Antibody variants against a helix-hairpin-helix domain-containing protein

The antibody covers a surface of short helices and adjoining loops on a helix-hairpin-helix domain-containing protein from a Pseudomonadota bacterium. Hydrophobic patches there lie among acidic and basic side chains. All structures and binding outcomes here come from computation, not measurement.

Target sequence: MTSPNQLNHHSDAPISDRRPLIDLNTAAEHELAALTSVGPARIQALVHRRPFRSWDDVARVPGISPIIIARLKRSGAELLS

Starting antibody Fv: VH: EVQLVESGGGLVQPGGSLRLSCAASGFPMIYHDVSWVRQAPGKGLEWVSVIMDLDVTNYADSVKGRFTISRHNSKNTLYLQMNSLRAEDTAVYYCARKLRGLDVWGQGTTVTVSS VL: DIVMTQSPSFLSASVGDRVTITCRASQGINSLLLAWYQQKPGKAPKLLIYAASSLHSGVPSRFSGSGSGTEFTLTISSLQPEDFATYYCQQRTFEERYTFGQGTKLEIK

Modelled complex:
């Protein structure tokens, strides 16, 4: 029986954030594709609706729900511009 | 237009409990990380706790196990339940919203823990 | 946690002076997660700079920020009387853990 821990011996080593930060206002479409829950249609909707002044602006994009916003943030999305 | 207002501070004995509230207006709290930050008299700023999307939380080591952050999204209100209070918890407690940095702060509410 | 250390702890300067405050991190940090705050006595802090160098809305252009890795600076190009305050740097992690520097109290001569 394989232990769930055998591949992650020291996963707590500090590498400053393990995911790149991706600014929803300025990132290229290929960079947006690195975000979780973002397919081609959602990428186009995001780019079309720029700029985002706050997360409520992002929430107004069709198909964006609270769980989608949470997934975006967890995969590195930010509003930096 | 965006505001945060803290309440619930007061005088409490060591070992006691207190619940702070932070009422938000002008933005929906559900989409933003919101933190408690405290400042002891004559001292610097110390981050206490954050609540994030899907109610994921994080705590400073100094308060973990004693403090619980929560929010009620339909009331647009953040809470800090403080248990097992100690003299070193004496501070002004601020709530603060994160957007690009902590861009909106309340006026603070004072907690005094006296032995 | 990452320790943020500011220098100097106290600074006295004249109106019109150029002032620089330094913040050092105990290990390299993402500059996009570095911010500066101003706090006047009896008031809540106010955000000045986010992402190391971006001015927050309404902040006068005499304030600027720079730096990367472990060393960051806040500069006031021409000190004004209303700049009397305590200044804090602050970093955050991807998990939204925050640490503040100990603060720099700026006194106007």
């Amino acid at each position: 029986m394989t232990s769930p821990n055998q591949l992650n011996h020291h996963s707590d080593a500090p590498i400053s954030d393990r995911r790149p930060l991706i600014d929803l206002n300025t990132a290229a479409e290929h960079e947006l594709a690195a975000l979780t829950s973002v397919g081609p249609a959602r990428i186009q909707a995001l780019v079309h609706r720029r700029p985002f002044r706050s997360w409520d602006d992002v929430a107004r994009v069709p198909g964006i729900s609270p769980i989608i916003i949470a997934r975006l943030k967890r995969s590195g999305a930010e509003l930096l511009s | 237009e965006v505001q945060l207002v803290e309440s619930g501070g007061g005088l409490v004995q060591p070992g006691g409990s207190l619940r702070l509230s932070c009422a938000a207006s002008g933005f929906p709290m559900i989409y933003h990380d919101v933190s408690w930050v405290r400042q002891a008299p004559g001292k610097g700023l110390e981050w206490v706790s954050v609540i994030m999307d899907l109610d994921v939380t994080n705590y400073a080591d100094s308060v973990k196990g004693r403090f619980t952050i929560s929010r009620h999204n339909s009331k647009n209100t953040l809470y800090l339940q403080m248990n097992s209070l100690r003299a070193e918890d004496t501070a002004v407690y601020y709530c603060a919203r994160k957007l690009r940095g902590l861009d909106v702060w309340g006026q603070g509410t004072t907690v005094t823990v006296s032995s | 946690d990452i320790v943020m250390t500011q220098s100097p702890s106290f600074l006295s300067a004249s109106v019109g002076d150029r002032v620089t405050i330094t913040c050092r991190a105990s290990q390299g940090i993402n500059s996009l997660l570095l911010a500066w705050y101003q706090q006047k006595p009896g008031k809540a802090p106010k955000l000045l700079i986010y992402a190391a160098s971006s001015l927050h809305s309404g902040v006068p252009s005499r304030f600027s920020g720079s730096g990367s890795g472990t060393e960051f600076t806040l500069t006031i190009s021409s000190l004004q009387p209303e700049d009397f305050a305590t200044y804090y740097c602050q970093q955050r992690t991807f998990e939204e853990r925050y640490t503040f520097g100990q603060g720099t109290k700026l006194e106007i001569k």

Numbering is sequential along each chain. Antibody residues are marked heavy-chain or light-chain, and the residues they contact are the target's. Each variant is made from, and compared with, the parent, meaning the best design so far.

Variant 1. Light-chain Phe94Arg replaces a CDR-L3 ring that packs against target Asp17, Arg19, Leu21 and Gly76 and hydrogen-bonds to Asp17 through its backbone. The result is a predicted gain, and this becomes the parent. Arginine keeps the first three packing contacts and hydrogen-bonds to the Arg19 backbone. A long side chain with a polar tip probably suits this loop, despite the nearby positive charge of Arg19.

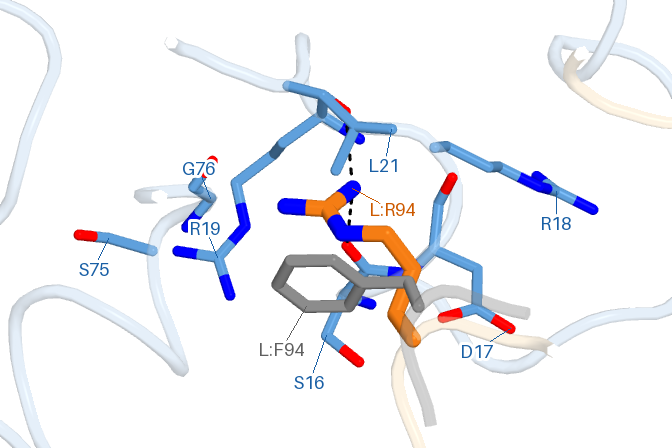
Light-chain Phe94Arg, old side chain in gray and new in orange, with target residues including Asp17, Arg19 and Leu21 in blue. Each close-up shows one of several predicted models, with close polar atoms joined by dashes; the description keeps to bonds found in a majority of the models.

Variant 2. Light-chain Tyr50Met changes a framework residue that rests on target Leu80. The variant is inferior by the score and is dropped. Methionine finds no lasting contact, which suggests that the broad, rigid ring covers Leu80 better than a flexible chain does.

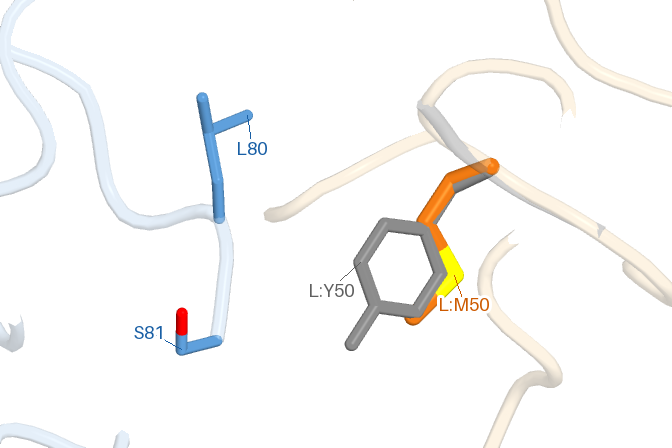
Light-chain Tyr50Met with target Leu80 and Ser81.

Variant 3. Light-chain Ile29Leu alters a CDR-L1 residue with no consistent target contact. The prediction is essentially unchanged, so the parent stays. Leucine also stays clear of the target, likely leaving the interface undisturbed.

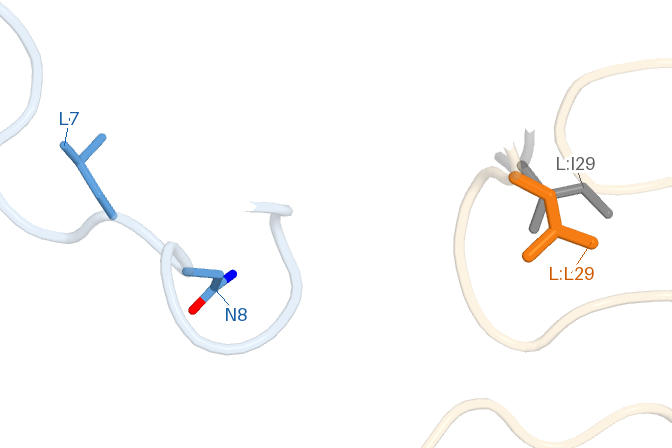
Light-chain Ile29Leu with target Leu7 and Asn8.

Variant 4. Heavy-chain Leu99Arg is paired with light-chain Gly28Arg. The CDR-H3 leucine packs against target Leu79, while the CDR-L1 glycine has no stable contact. A large predicted loss rules the pair out. Heavy-chain Arg99 trades Leu79 for a hydrogen bond to the Arg53 backbone, and heavy-chain His32 loses its packing on Trp55. Light-chain Arg28 forms a salt bridge with Asp12. Placing a charge at a hydrophobic contact is the likelier cost, although the replacements are not separated here.

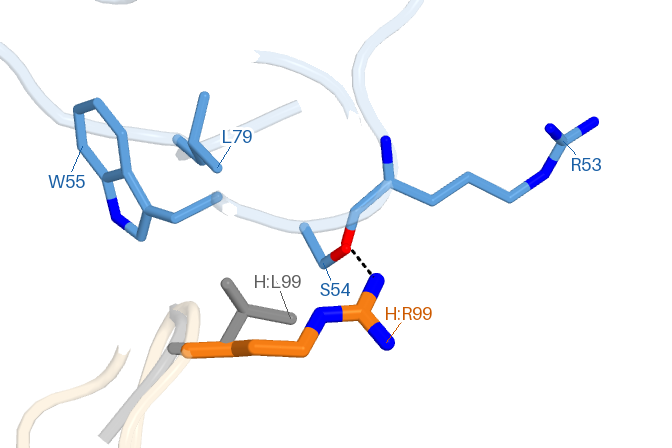
Heavy-chain Leu99Arg with target Arg53, Ser54, Trp55 and Leu79.

Variant 5. Heavy-chain Tyr31Arg comes with light-chain Arg94Lys. The CDR-H1 tyrosine lies against target Trp55, Asp56, Ala59, Pro66 and Ile69, and the arginine lies along Asp17, Arg19 and Leu21. This variant is far inferior by the score and is discarded. Light-chain Lys94 retains the packing and the bond to the Arg19 backbone. Heavy-chain Arg31 gains a salt bridge with Asp56 but leaves Trp55, Pro66 and Ile69, so lost aromatic packing is the more plausible cause.

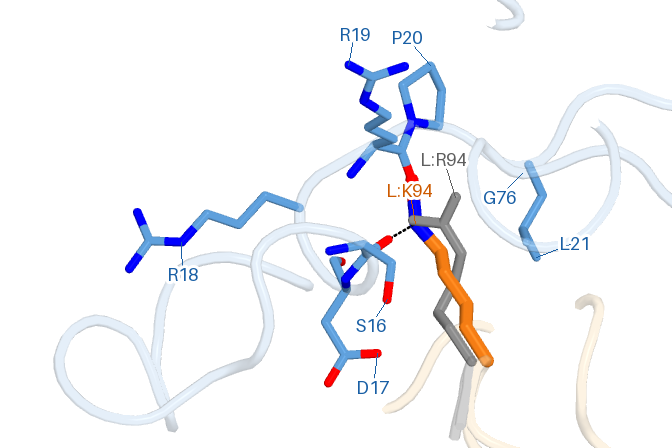
Light-chain Arg94Lys with target Asp17, Arg19 and Leu21.

Variant 6. Heavy-chain Pro28Thr and His32Asp change CDR-H1 residues that touch target Asp56 and Trp55, respectively. The score shows no real change, and neither is kept. Threonine hydrogen-bonds to Asp56 through its side chain and backbone, whereas the new aspartate leaves Trp55 and sits near the like charge of Asp56. The effects may cancel.

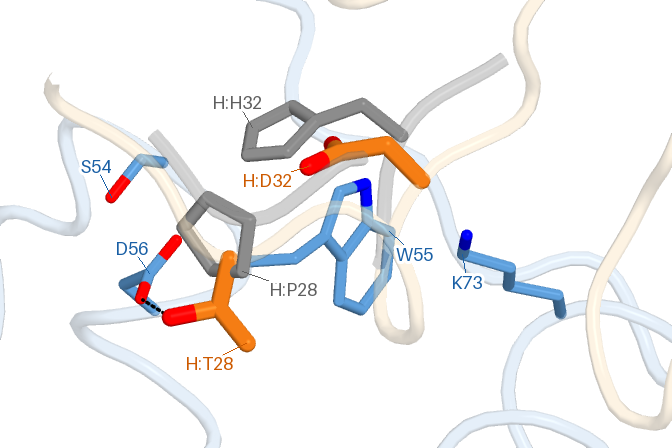
Heavy-chain His32Asp and Pro28Thr with target Trp55 and Asp56.

Variant 7. Heavy-chain Asp53Pro joins light-chain Arg94Tyr. The CDR-H2 aspartate touches target Ala70 and forms a salt bridge with Lys73, and the arginine hydrogen-bonds to the Arg19 backbone. The variant is level with the parent, which stays. Proline packs against Ala70 and Lys73 without the bridge, and tyrosine preserves the packing and hydrogen bond of the arginine. Neither charge appears indispensable in this combination.

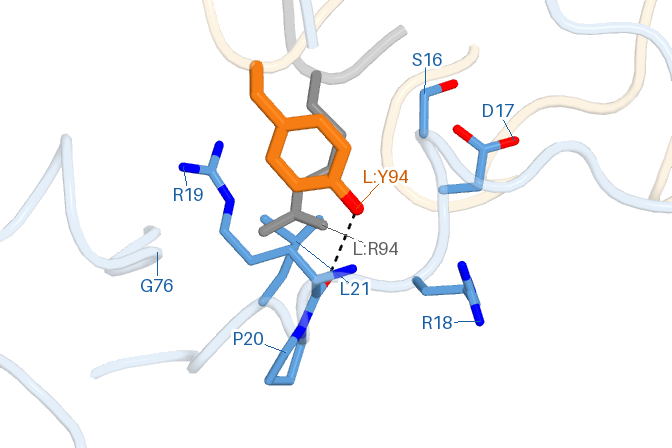
Light-chain Arg94Tyr with target Asp17, Arg19 and Leu21.

Variant 8. The replacements are heavy-chain Ile30Leu and Arg100Tyr. The isoleucine contacts target Pro66, and the CDR-H3 arginine packs against Leu80 and hydrogen-bonds to the Ser81 backbone. Together they give a predicted loss and are set aside. Leucine only grazes Pro66, while tyrosine covers Leu79 and Leu80 but lacks the Ser81 bond. Heavy-chain Leu54 also loses contact with Ile67. Looser helix packing or the missing bond could be responsible.

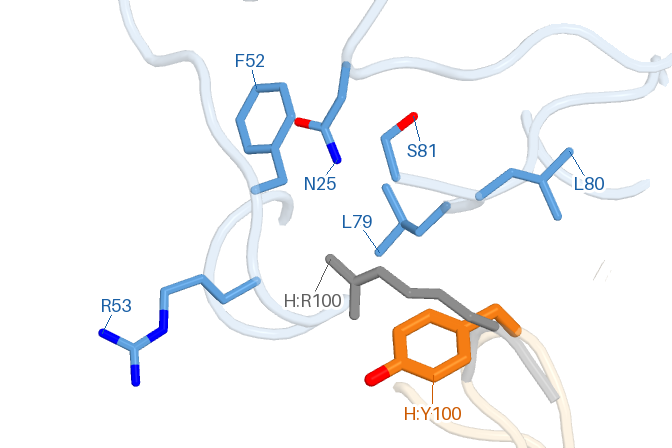
Heavy-chain Arg100Tyr with target Leu79, Leu80 and Ser81.

Variant 9. Light-chain Asn30Ser and Leu32Phe alter CDR-L1, where the asparagine brushes target Leu21 and the leucine packs against Leu21 and Leu80. By the score the pair is inferior, and the parent stands. Serine lightly touches Ala13 and Leu21, and phenylalanine meets the same two leucines as before. The contacts do not explain the loss.

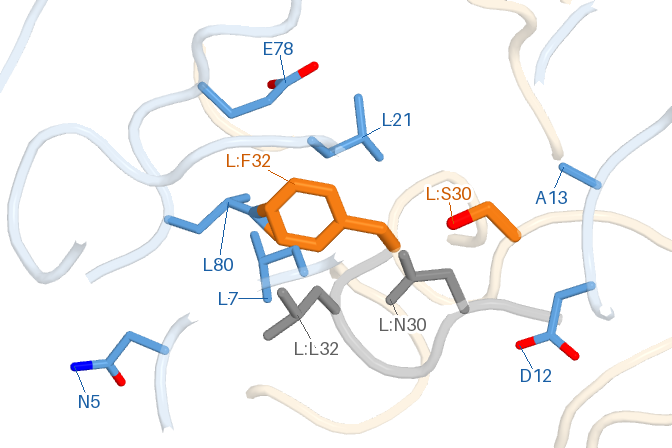
Light-chain Leu32Phe and Asn30Ser with target Ala13, Leu21 and Leu80.

Variant 10. Light-chain Arg94Tyr is combined with light-chain Glu95Asp. The arginine spans target Asp17, Arg19 and Leu21, and the glutamate sits near the like charge of Asp17. A predicted loss follows, and both are dropped. Aspartate has no regular target contact, and this time tyrosine misses both Leu21 and the Arg19 backbone bond. The contrast with variant 7 suggests that the fit of tyrosine depends on the accompanying replacement.

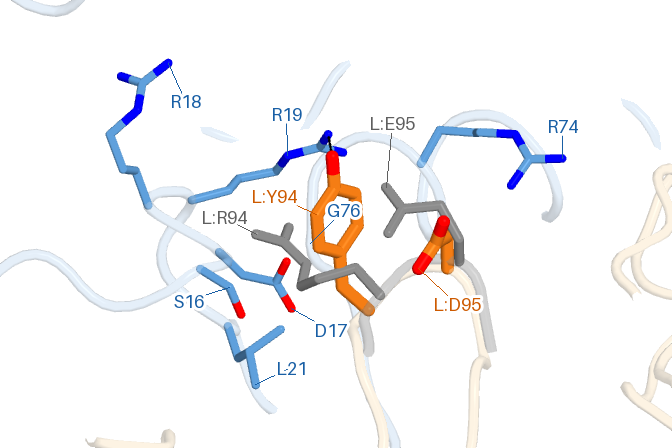
Light-chain Arg94Tyr and Glu95Asp with target Asp17, Arg19 and Leu21.

Variant 11. Light-chain Arg92His replaces a CDR-L3 residue that forms a salt bridge with target Glu78. It is inferior by the score and is not carried forward. Histidine, shorter and mostly uncharged, makes no persistent contact. The antibody shifts on the target, and light-chain Arg94 loses its Asp17 packing and Arg19 backbone bond. The bridge therefore seems to help position the whole loop.

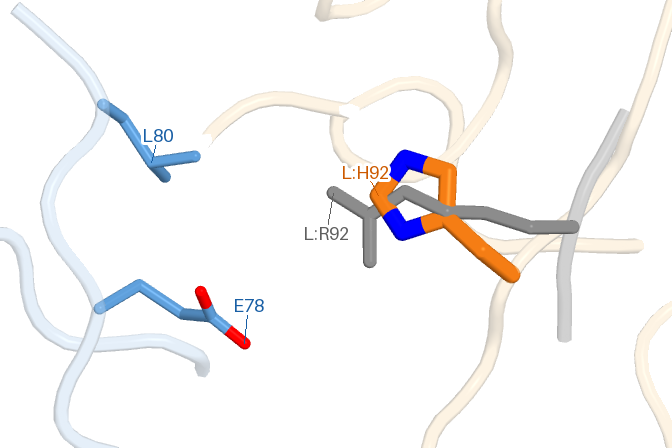
Light-chain Arg92His with target Glu78 and Leu80.

Variant 12. Heavy-chain Tyr31Trp enlarges the ring lying against target Trp55, Pro66 and Ile69, while light-chain Arg92Glu reverses the charge paired with Glu78. The predicted loss is large, and the parent is retained. The complex cannot be modelled reliably, so no new contacts can be assigned. Repulsion from Glu78 is a reasonable suspect given variant 11, but this pair alone cannot clear the tryptophan.

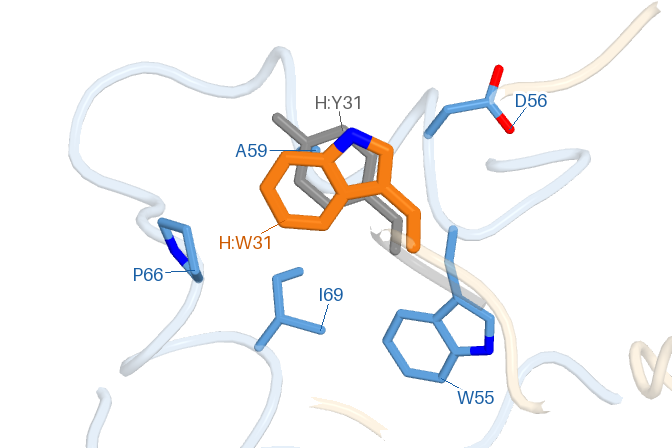
Heavy-chain Tyr31Trp with target Trp55, Asp56, Pro66 and Ile69.

Variant 13. Light-chain Thr93Ser removes a methyl group from a CDR-L3 residue without a regular target contact. The score hardly moves, and the threonine stays. Serine makes no such contact either, so the methyl group probably contributes little.

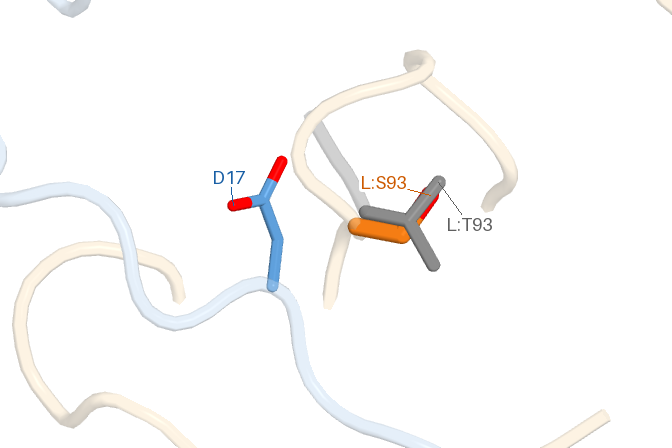
Light-chain Thr93Ser with target Asp17.

Variant 14. Heavy-chain Met52Arg accompanies heavy-chain Leu99Ile. The CDR-H2 methionine has no sustained target contact, and the leucine packs against target Leu79. Superior by the score, this variant becomes the parent. Arginine only skims Lys73, while isoleucine touches Ser54 as well as Leu79. Heavy-chain His32 gains a hydrogen bond to the Trp55 backbone, and heavy-chain Arg100 gains bonds to the Phe52 and Arg53 backbones. The branched isoleucine may seat CDR-H3 better, though the gain belongs to the pair.

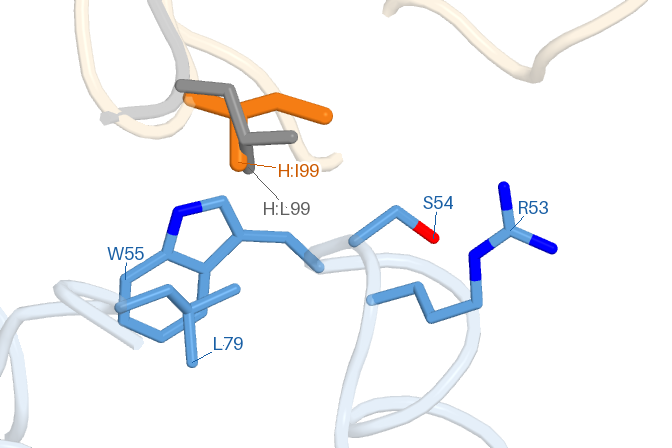
Heavy-chain Leu99Ile with target Ser54, Trp55 and Leu79.

Variant 15. Heavy-chain Tyr31Trp is now paired with light-chain Gly28Ile. The tyrosine covers the target patch around Trp55, Pro66 and Ile69, and the glycine grazes Ala13 and Pro14. The prediction is about even, leaving the parent in place. Tryptophan keeps all the tyrosine's contacts and adds Ser65, while isoleucine does not engage the target. The patch appears to accept either ring, which points to light-chain Arg92Glu as the problem in variant 12.

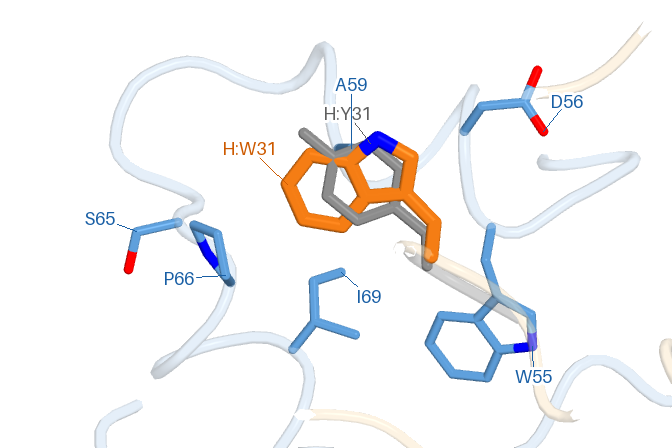
Heavy-chain Tyr31Trp with target Trp55, Ser65, Pro66 and Ile69.

Variant 16. Heavy-chain Ile99Leu and light-chain Arg94Phe restore two starting residues. The isoleucine touches target Ser54 and Leu79. In this parent the arginine has a salt bridge with Asp17 and hydrogen bonds to the Arg19 and Pro20 backbones. The reversal brings a predicted loss and is not adopted. Phenylalanine lacks those three interactions, and leucine leaves Ser54. The backbone bonds gained in variant 14 also vanish even though heavy-chain Arg52 remains, hinting that they depend on the isoleucine.

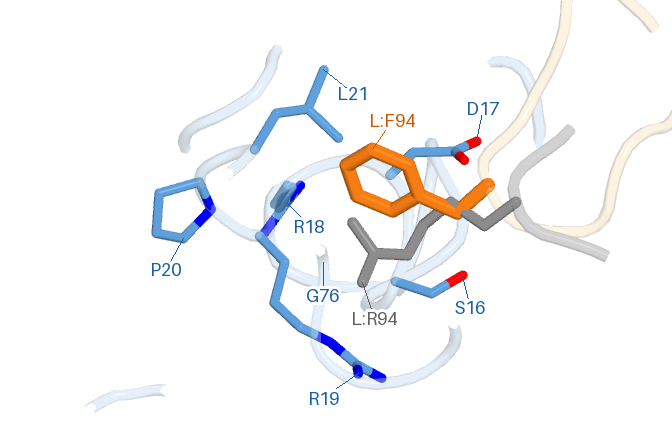
Light-chain Arg94Phe with target Asp17, Arg19, Pro20 and Leu21.

Variant 17. Light-chain Gly28Arg, on its own, replaces the glycine that brushes target Ala13 and Pro14. There is no appreciable predicted change, and the glycine is kept. Arginine makes only glancing contact with Ser11 and Pro14. This peripheral position seems tolerant, which supports heavy-chain Leu99Arg as the main cost in variant 4.

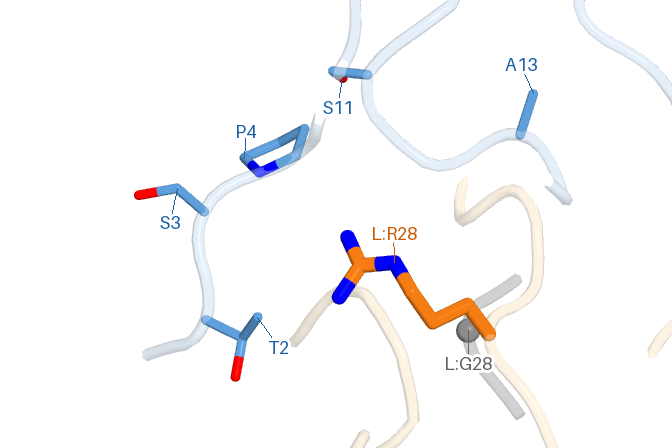
Light-chain Gly28Arg with target Ser11 and Ala13.

Variant 18. Heavy-chain Pro28Asn is combined with heavy-chain Asp53Pro. The original proline packs against target Asp56, and the aspartate contacts Ala70 and forms a salt bridge with Lys73. The pair yields a predicted gain and is carried forward. Asparagine hydrogen-bonds to Asp56 through its side chain and backbone, and the new proline packs against Ile69, Ala70 and Lys73. Heavy-chain Asp33 now touches Lys73, and heavy-chain Leu54 reaches Pro66. Closer helix packing and the Asp56 bonds may both help, but neither replacement is tested alone.

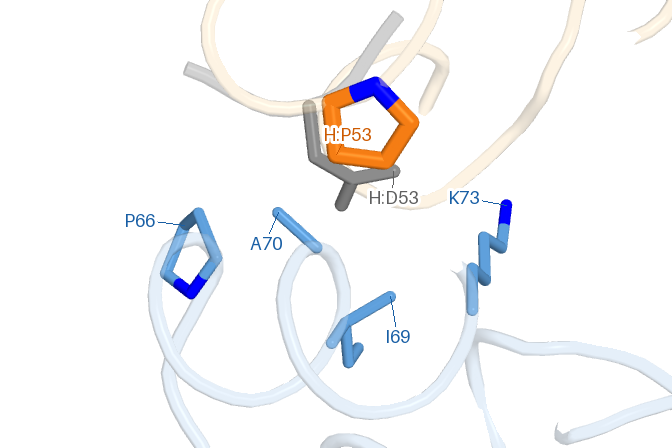
Heavy-chain Asp53Pro with target Pro66, Ile69, Ala70 and Lys73.

Variant 18 is the best design overall, far superior to the start by the score and with a confidently modelled interface. It carries heavy-chain Pro28Asn, Met52Arg, Asp53Pro and Leu99Ile, and light-chain Phe94Arg.

Final antibody Fv: VH: EVQLVESGGGLVQPGGSLRLSCAASGFNMIYHDVSWVRQAPGKGLEWVSVIRPLDVTNYADSVKGRFTISRHNSKNTLYLQMNSLRAEDTAVYYCARKIRGLDVWGQGTTVTVSS VL: DIVMTQSPSFLSASVGDRVTITCRASQGINSLLLAWYQQKPGKAPKLLIYAASSLHSGVPSRFSGSGSGTEFTLTISSLQPEDFATYYCQQRTREERYTFGQGTKLEIK

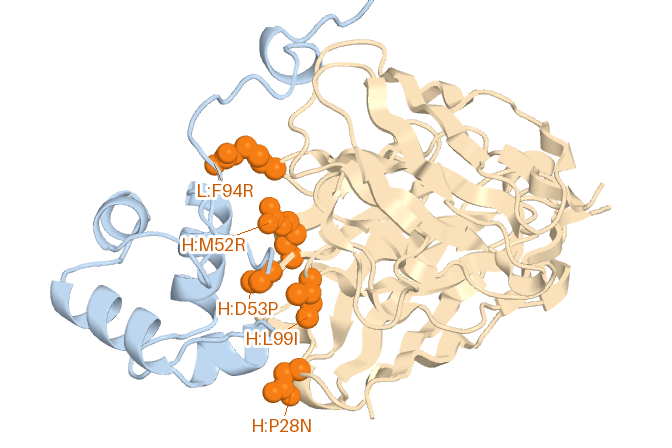
The whole final complex, with the target pale blue, the antibody pale orange and side chains that differ from the start as orange spheres.

On the target's helices, the predictions favor a large aromatic side chain at heavy-chain 31, covering Trp55, Pro66 and Ile69, with nonpolar residues at heavy-chain 30, 53 and 54 along the stretch from Pro66 to Ala70. In the best model, heavy-chain Asn28 donates hydrogen bonds to Asp56, and heavy-chain Asp33 pairs with Lys73.

On the loops, they favor hydrophobic cover for target Leu21, Leu79 and Leu80, supplied by heavy-chain Ile99 and light-chain Leu32, Leu33 and Tyr50. Target Glu78 calls for positive partners, here light-chain Arg92 and heavy-chain Lys98. Long hydrogen-bond donors at light-chain 94 and heavy-chain 100, both arginine in the best design, suit the exposed target backbone.

The predictions disfavor removing or reversing the charge at light-chain 92 and replacing the ring at light-chain 50 with methionine. Paired replacements also argue against arginine at heavy-chain 31 or 99, where new polar contacts do not appear to repay lost hydrophobic packing. The replacements tried at light-chain 28, 29 and 93 offer no predicted advantage.